Engineer: The target is an anti-sigma factor from Chitinophagaceae, and the binder is a nanobody. Each chain is numbered sequentially from its first residue.
Target sequence: MYNYTPEDLLRFLYHEMNVEDARSLESELSRDWSLREKLAVLKSAQERLNGAMESPRTEVVLNILKYAAATSAQNA
Starting nanobody, the first baseline: QVQLQESGGGLVQAGGSLRLSCAASGRTALLGAMGWFRQAPGKEREFVAAINWDGGSTKYVDSVKGRFTISRDNSKNTVYLEMNSLKPEDTAVYYCGAKFNSSLYDLEPDAFPYWGQGTQVTVSS

The two are predicted to dock like this:
Amino acid sequence: MYNYTPEDLLRFLYHEMNVEDARSLESELSRDWSLREKLAVLKSAQERLNGAMESPRTEVVLNILKYAAATSAQNA
Amino acid sequence: QVQLQESGGGLVQAGGSLRLSCAASGRTALLGAMGWFRQAPGKEREFVAAINWDGGSTKYVDSVKGRFTISRDNSKNTVYLEMNSLKPEDTAVYYCGAKFNSSLYDLEPDAFPYWGQGTQVTVSS
């Protein structure tokens, strides 16, 4: 019934969601393949950022900035 | 669709050791934490040990600390429970559970959407 936002999925991944909401999202993820695909995209991005932060390269930082700029322009 | 398969249970004398395995198959890339639970006859399923993928943080119920060790195989989506110095009160069906959230703050059975079928561990005097 819920339409979870990317922000909800990020809070889930970074352990910022309360217990009740996290359990509800756990249950929905187990039933909703589309929601799992959205989580998979964000989890892949999280893993890339974690690797880059140990030894970030200029290319990685520039790509993040380009993505942020493009996303902001599309939300006009 | 995640499937969990426990193995390694059996009959052992008190003071003995067993190693349980739980293999996750299917679409496992999103799993964030896995754990072991046990249920003795006439009792509710209780938490035993858990491990997450975020850094391999672990948590144990107090009654098994120093005797049980949970570990994982990074390449095979498999968790293990090494059980040493086993006691008759460790006798139970041991279940493997898995969830998407890697947090170890909520380890109640209701927080886990995926479960295996269980493996019997019997510790005799």
Every structure and every binding outcome here is computed from modelled complexes of the two proteins, not measured. Does the nanobody bind the target better with D110E and P113D, both in CDR3?

Analyst: No, worse; predicted binding drops sharply, and the baseline stays. In the baseline, binder P113 packs against target S30, while D110 only comes near target R23. The mutant settles into no reliable pose, so its new contacts can't be read. D110E keeps its negative charge, so the likelier problem is P113D, which puts a charge where a nonpolar ring sat. The pairing leaves that unproven.

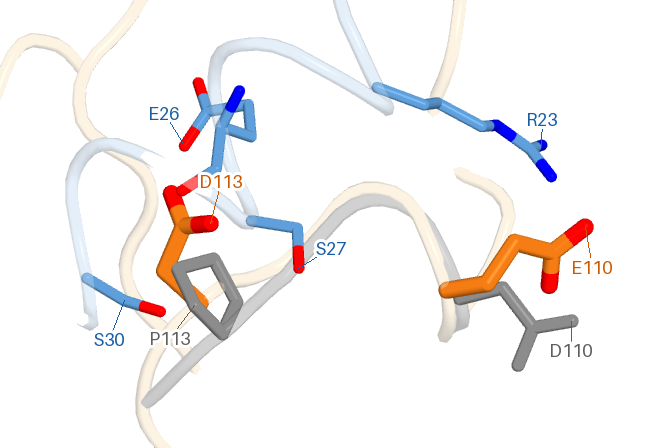
Close-up of P113D and D110E laid onto the earlier design's pose, with the old side chains gray, the new ones orange and target residues R23, E26, S27 and S30 blue. Dashes in these pictures mark polar contacts in a single prediction; some don't hold up in repeat predictions, and the text doesn't count them.

Engineer: Suppose K99R and S103Y were present, again in CDR3. Would this become a poorer binder of the target?

Analyst: No, about as good as before, by prediction, so neither replacement is carried forward. K99 sits near target E26, and R99 packs against it, still with a positive charge facing a negative one. S103 packs on target H15 and makes a backbone H-bond to it; Y103 keeps the packing but loses the H-bond. Perhaps the gain and the loss roughly cancel.

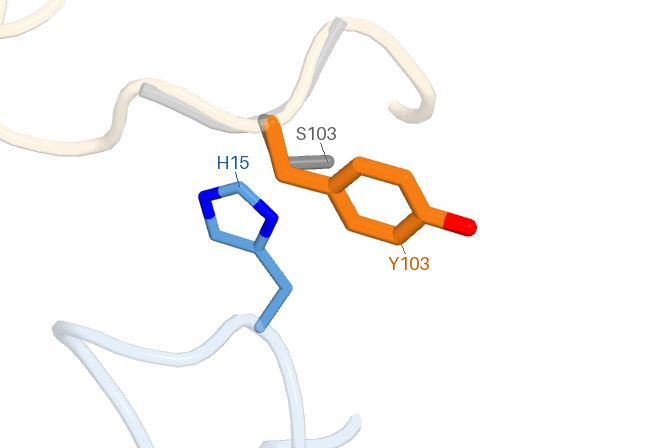
Close-up of S103Y beside target H15.

Engineer: True or false: L31F in CDR1 with D106V in CDR3 strengthens binding to the target.

Analyst: False; predicted binding gets much weaker, and the baseline stands. Binder D106 forms a salt bridge with target R23 and packs on V19, whereas L31 is merely close to K43. No dependable pose emerges for the mutant. Valine has no charge to pair with R23, which probably hurts, though L31F may contribute.

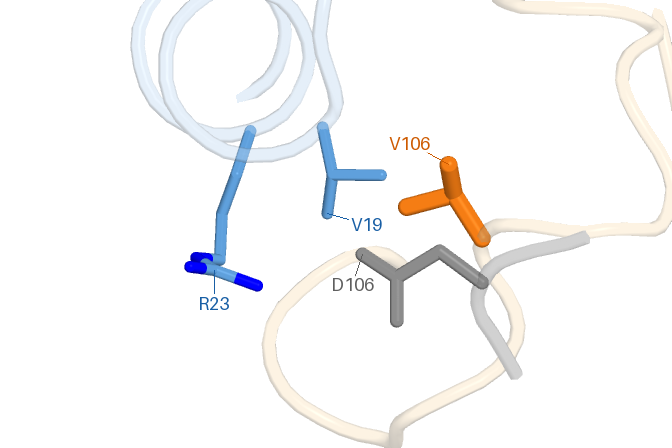
Close-up of D106V with target residues V19 and R23.

Engineer: Does the nanobody bind better with S103T and D106T, both in CDR3?

Analyst: No, far worse in the predictions, so the baseline is unchanged. S103 starts with its backbone H-bond and packing at target H15, and D106 with its salt bridge to R23 and packing on V19. The model can't place the mutant with confidence. Threonine is polar but uncharged, so the lost salt bridge is a plausible cause; S103T isn't tested separately.

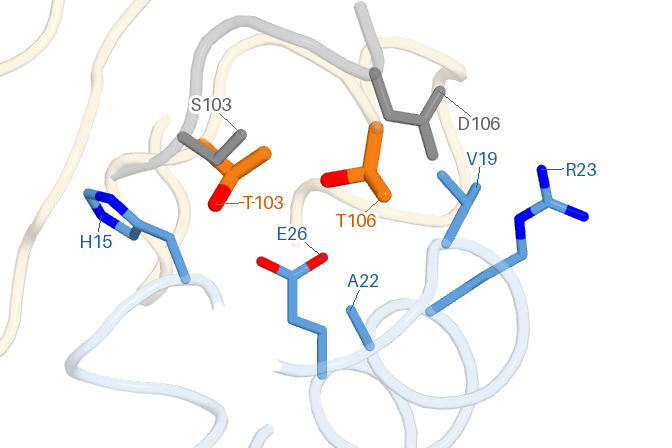
Close-up of D106T and S103T with target residues H15, V19, A22, R23 and E26.

Engineer: Suppose N101Y and Y114N were present, both in CDR3. Would the result be a poorer binder?

Analyst: Yes, a much poorer one, as predicted, and the baseline remains. N101 packs on target F12 and makes a backbone H-bond to E26; Y114 packs on S30. What replaces those contacts is unclear, because the pose is unreliable. Tyrosine is far bulkier than asparagine and may not fit at 101, but the loss of the ring at 114 could matter too.

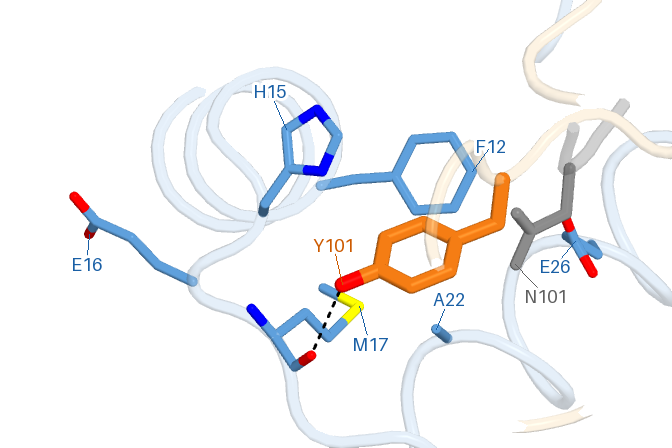
Close-up of N101Y with target residues F12, H15, E16, M17, A22 and E26.

Engineer: True or false: S102R and D106R, both in CDR3, strengthen binding.

Analyst: False; binding is predicted to become much weaker, and neither replacement is kept. S102 H-bonds to target H15, and D106 holds R23 through a salt bridge while packing on V19. The mutant yields no trustworthy arrangement. R106 would bring a positive charge towards the positive R23, so repulsion is a reasonable suspicion. S102R also adds bulk and charge, so the blame can't be divided.

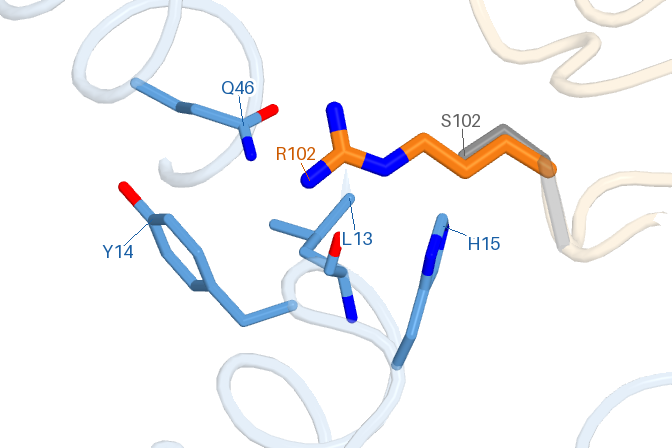
Close-up of S102R laid onto the earlier design's pose, with target residues L13, Y14, H15 and Q46.

Engineer: Does the nanobody bind better with A29D and G32D, both in CDR1?

Analyst: No, about the same by prediction, so the baseline doesn't change. A29 lies near target K43, and D29 gets no closer. G32 has no steady contact, while D32 gains a salt bridge with K43, as opposite charges allow. Elsewhere, binder F100 adds packing on L39 and N101 an H-bond to the backbone of F12, but L30 loses its packing on L39. The contacts don't show why the additions bring no overall gain.

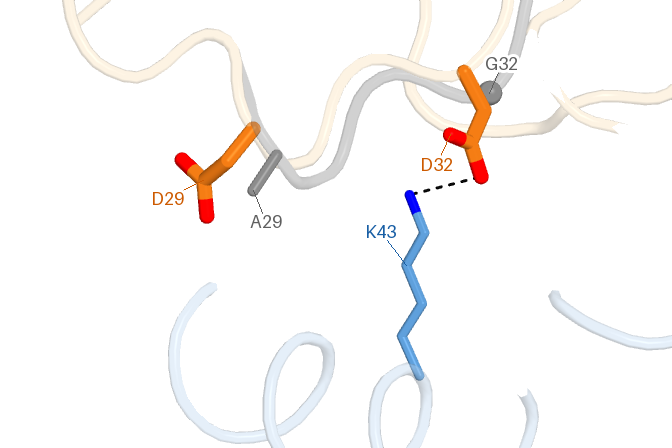
Close-up of G32D and A29D with target residue K43.

Engineer: Suppose F100Y and S103A were present, both in CDR3. Would this become a poorer binder?

Analyst: No, a better one, by prediction, and this mutant becomes the new baseline. F100 packs on target F12, E26, L29, S30 and R36; Y100 keeps all of these but S30, along with the backbone H-bond to E26. A103 retains both the packing on H15 and the backbone H-bond to it. Binder Y105 now packs on H15 and H-bonds to its backbone. Tyrosine probably suits this mixed surface because it keeps the aromatic ring and adds a polar group, but the two replacements aren't separated.

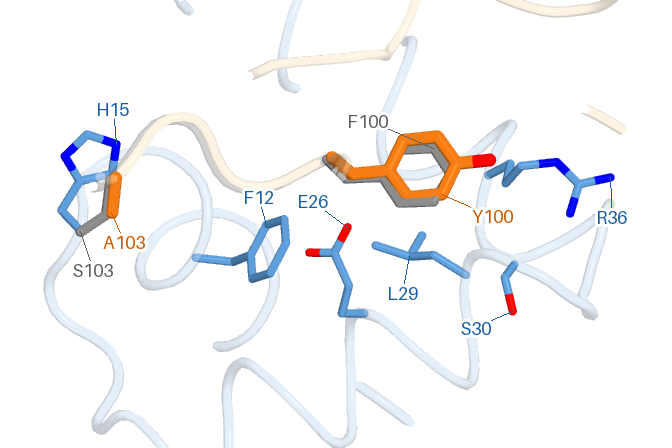
Close-up of F100Y and S103A with target residues F12, H15, E26, L29, S30 and R36.

Engineer: True or false: N101M and A111E, both in CDR3, strengthen binding to the target.

Analyst: False; the prediction is much weaker binding, and the Y100/A103 baseline stays. N101 contributes packing on target F12 and a backbone H-bond to E26, while A111 sits close to R23 and E26 without firm contact. The mutant's pose is too uncertain to interpret. E111 would place a negative charge near E26 as well as R23, which may be unfavorable, yet N101M could equally be responsible.

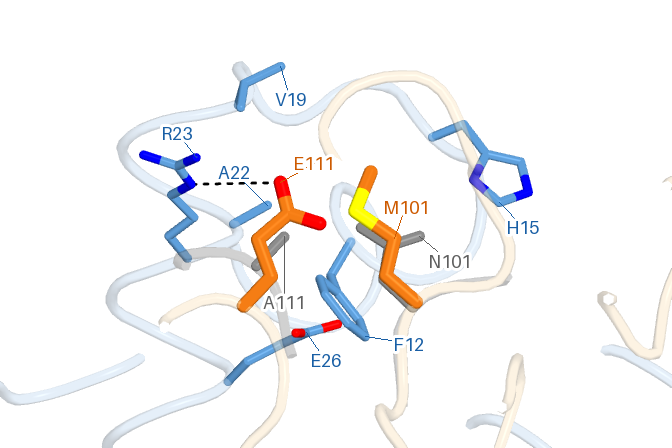
Close-up of N101M and A111E with target residues F12, H15, V19, A22, R23 and E26.

Engineer: Does the nanobody bind better with D54Y in CDR2 and D106F in CDR3?

Analyst: No, predicted binding is far worse, and the baseline holds. D54 is only near target H15 at this stage; D106 has the stronger role, with its R23 salt bridge and V19 packing. The model finds no convincing pose for the mutant. Phenylalanine could in principle pack on V19 but can't pair with R23's charge, which probably costs more.

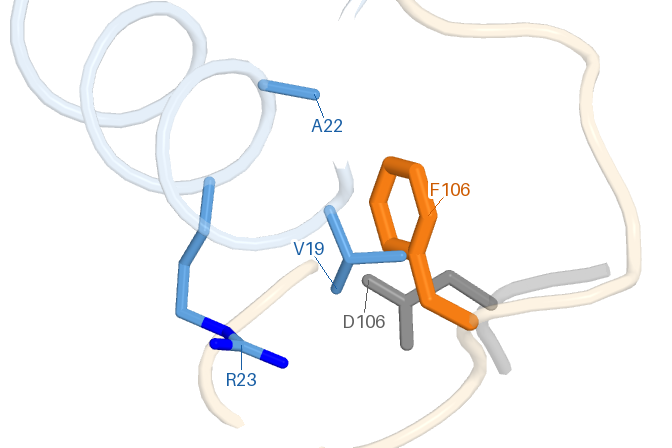
Close-up of D106F with target residues V19, A22 and R23.

Engineer: Suppose Y100N and N101M were present, side by side in CDR3. Would this make a poorer binder?

Analyst: Yes, a far poorer one in the predictions, so both are dropped. Y100 packs on target F12, E26, L29 and R36; N101 packs on F12, and each makes a backbone H-bond to E26. None of this can be traced in the mutant, whose pose isn't dependable. N100 lacks an aromatic ring to cover that surface, a likely weakness, though N101M changes the neighboring contact as well.

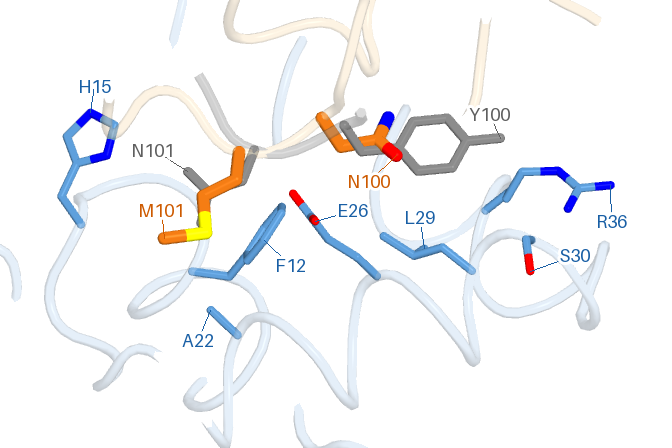
Close-up of Y100N and N101M with target residues F12, H15, A22, E26, L29, S30 and R36.

Engineer: True or false: D106W and Y114Q, both in CDR3, strengthen binding.

Analyst: False; binding is predicted to fall steeply, and the baseline stays. D106 supplies the salt bridge to target R23 and packing on V19; Y114 packs on S30. The mutant gives no clear pose. Tryptophan is both uncharged and much larger than aspartate, so it probably can't replace that pairing, although Y114Q also removes a ring.

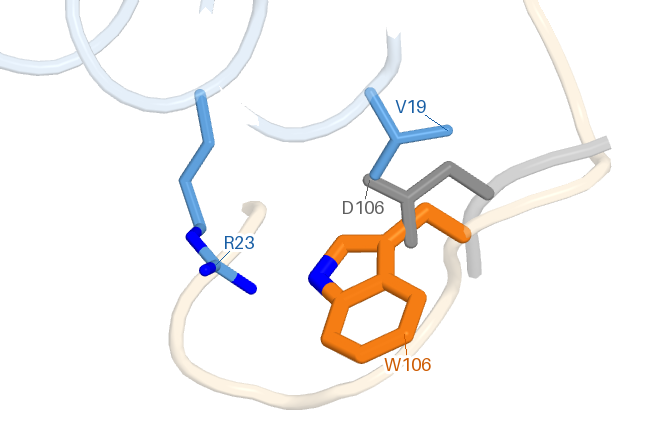
Close-up of D106W with target residues V19 and R23.

Engineer: Does the nanobody bind better with L30M in CDR1 and P113R in CDR3?

Analyst: No, much worse, according to the predictions, and the baseline is kept. L30 packs on target R36, L39, A40 and K43, with a backbone H-bond to K43; P113 packs on E26 and S30. The mutant's contacts can't be assigned. L30M is the milder change, since methionine is also nonpolar, so the bulky, charged R113 is the likelier culprit, but that remains unisolated.

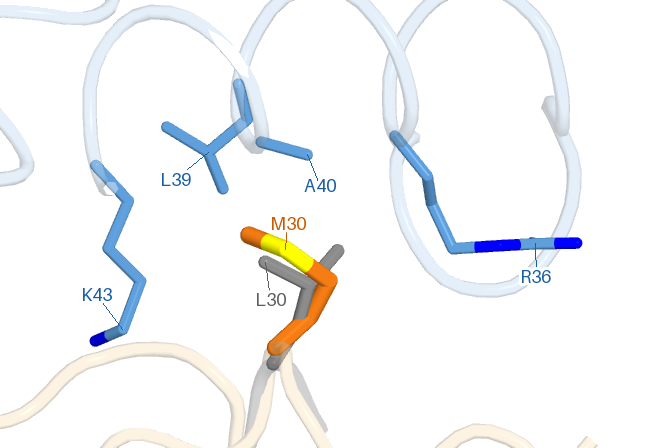
Close-up of L30M with target residues R36, L39, A40 and K43.

Engineer: Suppose N101K and E108G were present, both in CDR3. Would this become a poorer binder?

Analyst: Yes, a far poorer one by prediction; the baseline doesn't move. N101 packs on target F12 and makes a backbone H-bond to E26, while E108 is just within reach of R23. No believable pose shows what follows. Lysine is longer than asparagine and charged, so it may not fit at 101, and E108G also removes a negative charge near R23.

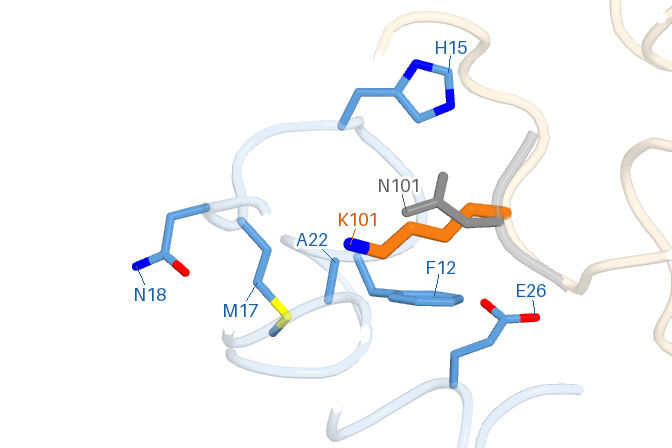
Close-up of N101K laid onto the earlier design's pose, with target residues F12, H15, M17, N18, A22 and E26.

Engineer: True or false: Y100W and D106P, both in CDR3, strengthen binding to the target.

Analyst: False; predicted binding becomes much weaker, and neither replacement is adopted. Y100 covers target F12, E26, L29 and R36 and makes a backbone H-bond to E26; D106 pairs with R23 and packs on V19. The mutant has no secure pose. Proline can't form the salt bridge, a probable cost. Tryptophan keeps aromaticity but adds bulk, and its own effect stays unknown.

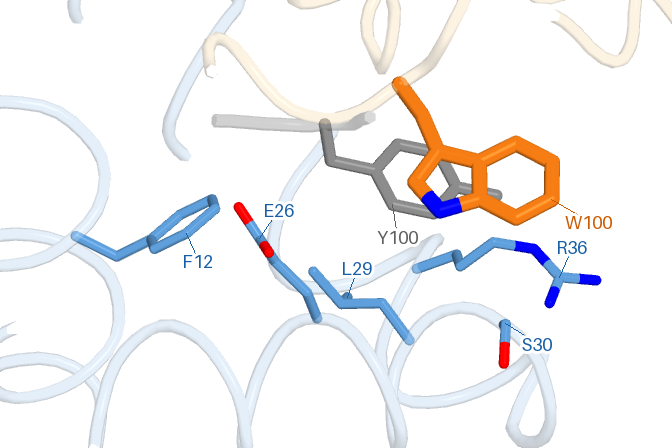
Close-up of Y100W with target residues F12, E26, L29, S30 and R36.

Engineer: Does the nanobody bind better with A29F in CDR1 and K99R in CDR3?

Analyst: Yes, better, by prediction, and both replacements enter the baseline. A29 is only near target K43, whereas F29 packs on A40, K43 and E47. R99 packs on E26, just as K99 does. Elsewhere, D54 gains an H-bond to H15, and Y105 trades its H15 contacts for an H-bond to the backbone of M17; L30 loses its backbone H-bond to K43. The larger nonpolar surface of F29 probably helps most, though the pair is untested apart.

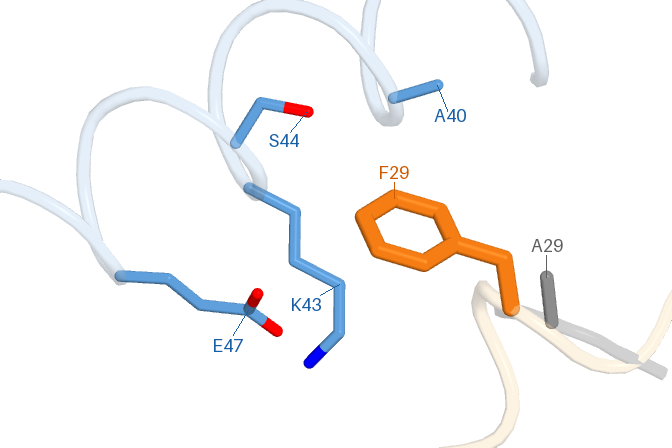
Close-up of A29F with target residues A40, K43, S44 and E47.

Engineer: Suppose N101A and S102N were present, both in CDR3. Would this be a poorer binder?

Analyst: Yes, a much poorer one, as modelled, so the baseline stays. A101 keeps the packing on target F12 and the backbone H-bond to E26. S102 H-bonds to H15, but N102 has no steady contact. D54 and A103 also lose their H-bonds to H15, while F29 gains a backbone H-bond to K43. The weakened hold on H15 is the likely reason, perhaps because asparagine is larger than serine.

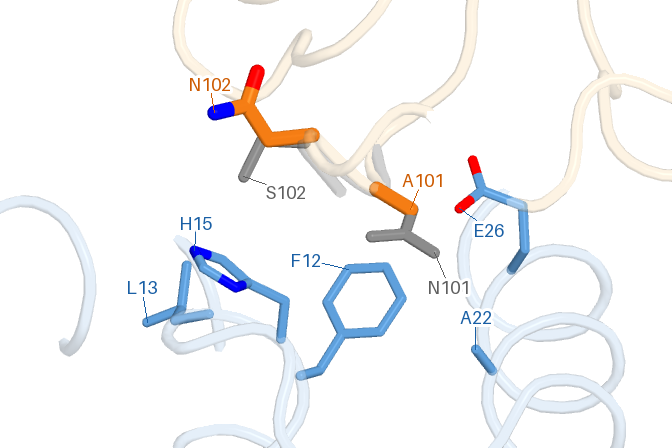
Close-up of N101A and S102N with target residues F12, L13, H15, A22 and E26.

Engineer: True or false: D54L in CDR2 with A111R in CDR3 strengthens binding.

Analyst: False; binding is predicted to get much weaker, and the baseline is retained. D54 H-bonds to target H15; L54 loses that and only approaches Q46. A111 packs on R23, and R111 still does, but now with like charges close together. Y105 also loses its H-bond to the backbone of M17. Lost polarity at 54 and repulsion at 111 both look unfavorable, and their shares can't be told apart.

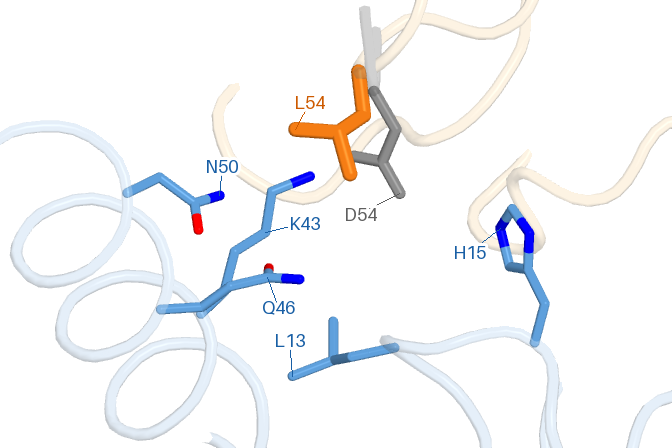
Close-up of D54L with target residues L13, H15, K43, Q46 and N50.

Engineer: Does the nanobody bind better with W53L in CDR2 and Y105I in CDR3?

Analyst: Yes, better, in the predictions, and this mutant becomes the baseline. Neither W53 nor L53 has a steady target contact. Y105 packs on target V19 and H-bonds to the backbone of M17; I105 keeps only a slight touch on V19. Elsewhere, F29 adds packing on S44, L31 gains a backbone H-bond to K43, and D54 exchanges its H-bond to H15 for a salt bridge with K43. These gains around K43 may outweigh the local losses, but the contacts don't show how the replacements cause them.

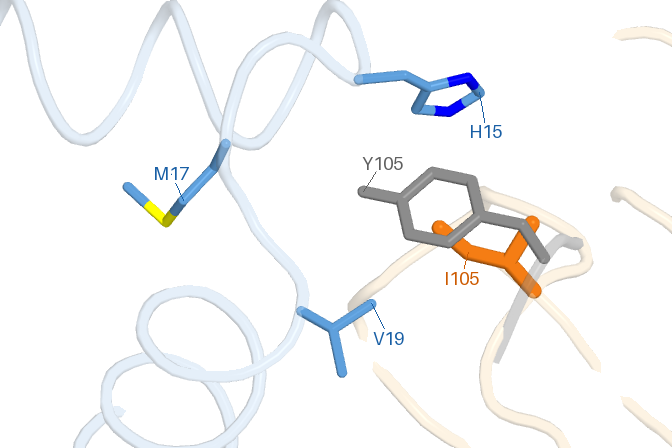
Close-up of Y105I with target residues H15, M17 and V19.

Engineer: Which design is the best overall, and how does it compare with the start?

Analyst: It is this latest baseline, which carries A29F, W53L, K99R, F100Y, S103A and Y105I. It is predicted to bind far better than the starting nanobody, with a confident modelled interface.
Final design: QVQLQESGGGLVQAGGSLRLSCAASGRTFLLGAMGWFRQAPGKEREFVAAINLDGGSTKYVDSVKGRFTISRDNSKNTVYLEMNSLKPEDTAVYYCGARYNSALIDLEPDAFPYWGQGTQVTVSS

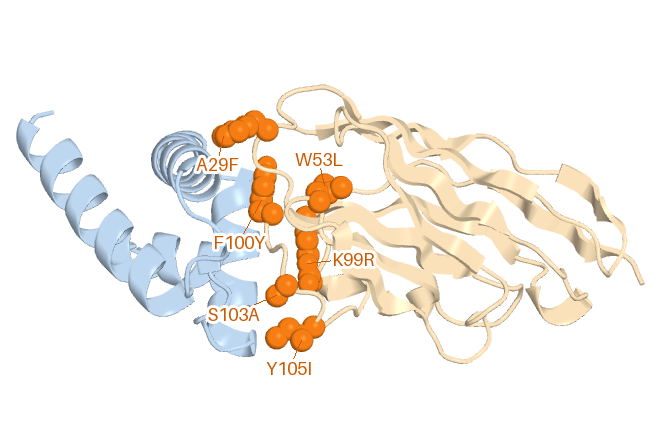
The whole final complex, with the target pale blue, the binder pale orange and the side chains that differ from the start shown as orange spheres.

Engineer: So what does this target want from a binder?

Analyst: The predictions favor a CDR3 that does most of the holding. At 106 they favor a negative charge to pair with target R23: every replacement tried there, whether nonpolar, polar, aromatic or positive, comes out far worse, though always alongside another change. At 100 they favor a tyrosine ring over F12, E26, L29 and R36; asparagine and tryptophan appear only in losing pairs.

N101 is best left alone. Larger side chains there all sit in failing mutants, and alanine keeps the contacts but fails alongside S102N. Small residues suit 102 and 103, close to H15: serine at 102, alanine at 103. Tyrosine at 103 is tolerated in its pair. At 99, a positive charge facing E26 fits, and arginine does at least as well as lysine in the pairs tested.

In CDR1, the predictions favor nonpolar side chains along the helix surface around A40 and K43: phenylalanine at 29 and leucine at 30. In CDR2, D54 is worth keeping for its polar reach to H15 or K43.

The things to avoid are charge at 113, where proline packs on E26 and S30; added charge at 111, near both R23 and E26; and loss of the ring at 114. Each of those warnings rests on paired replacements, so it is a lead rather than a settled rule.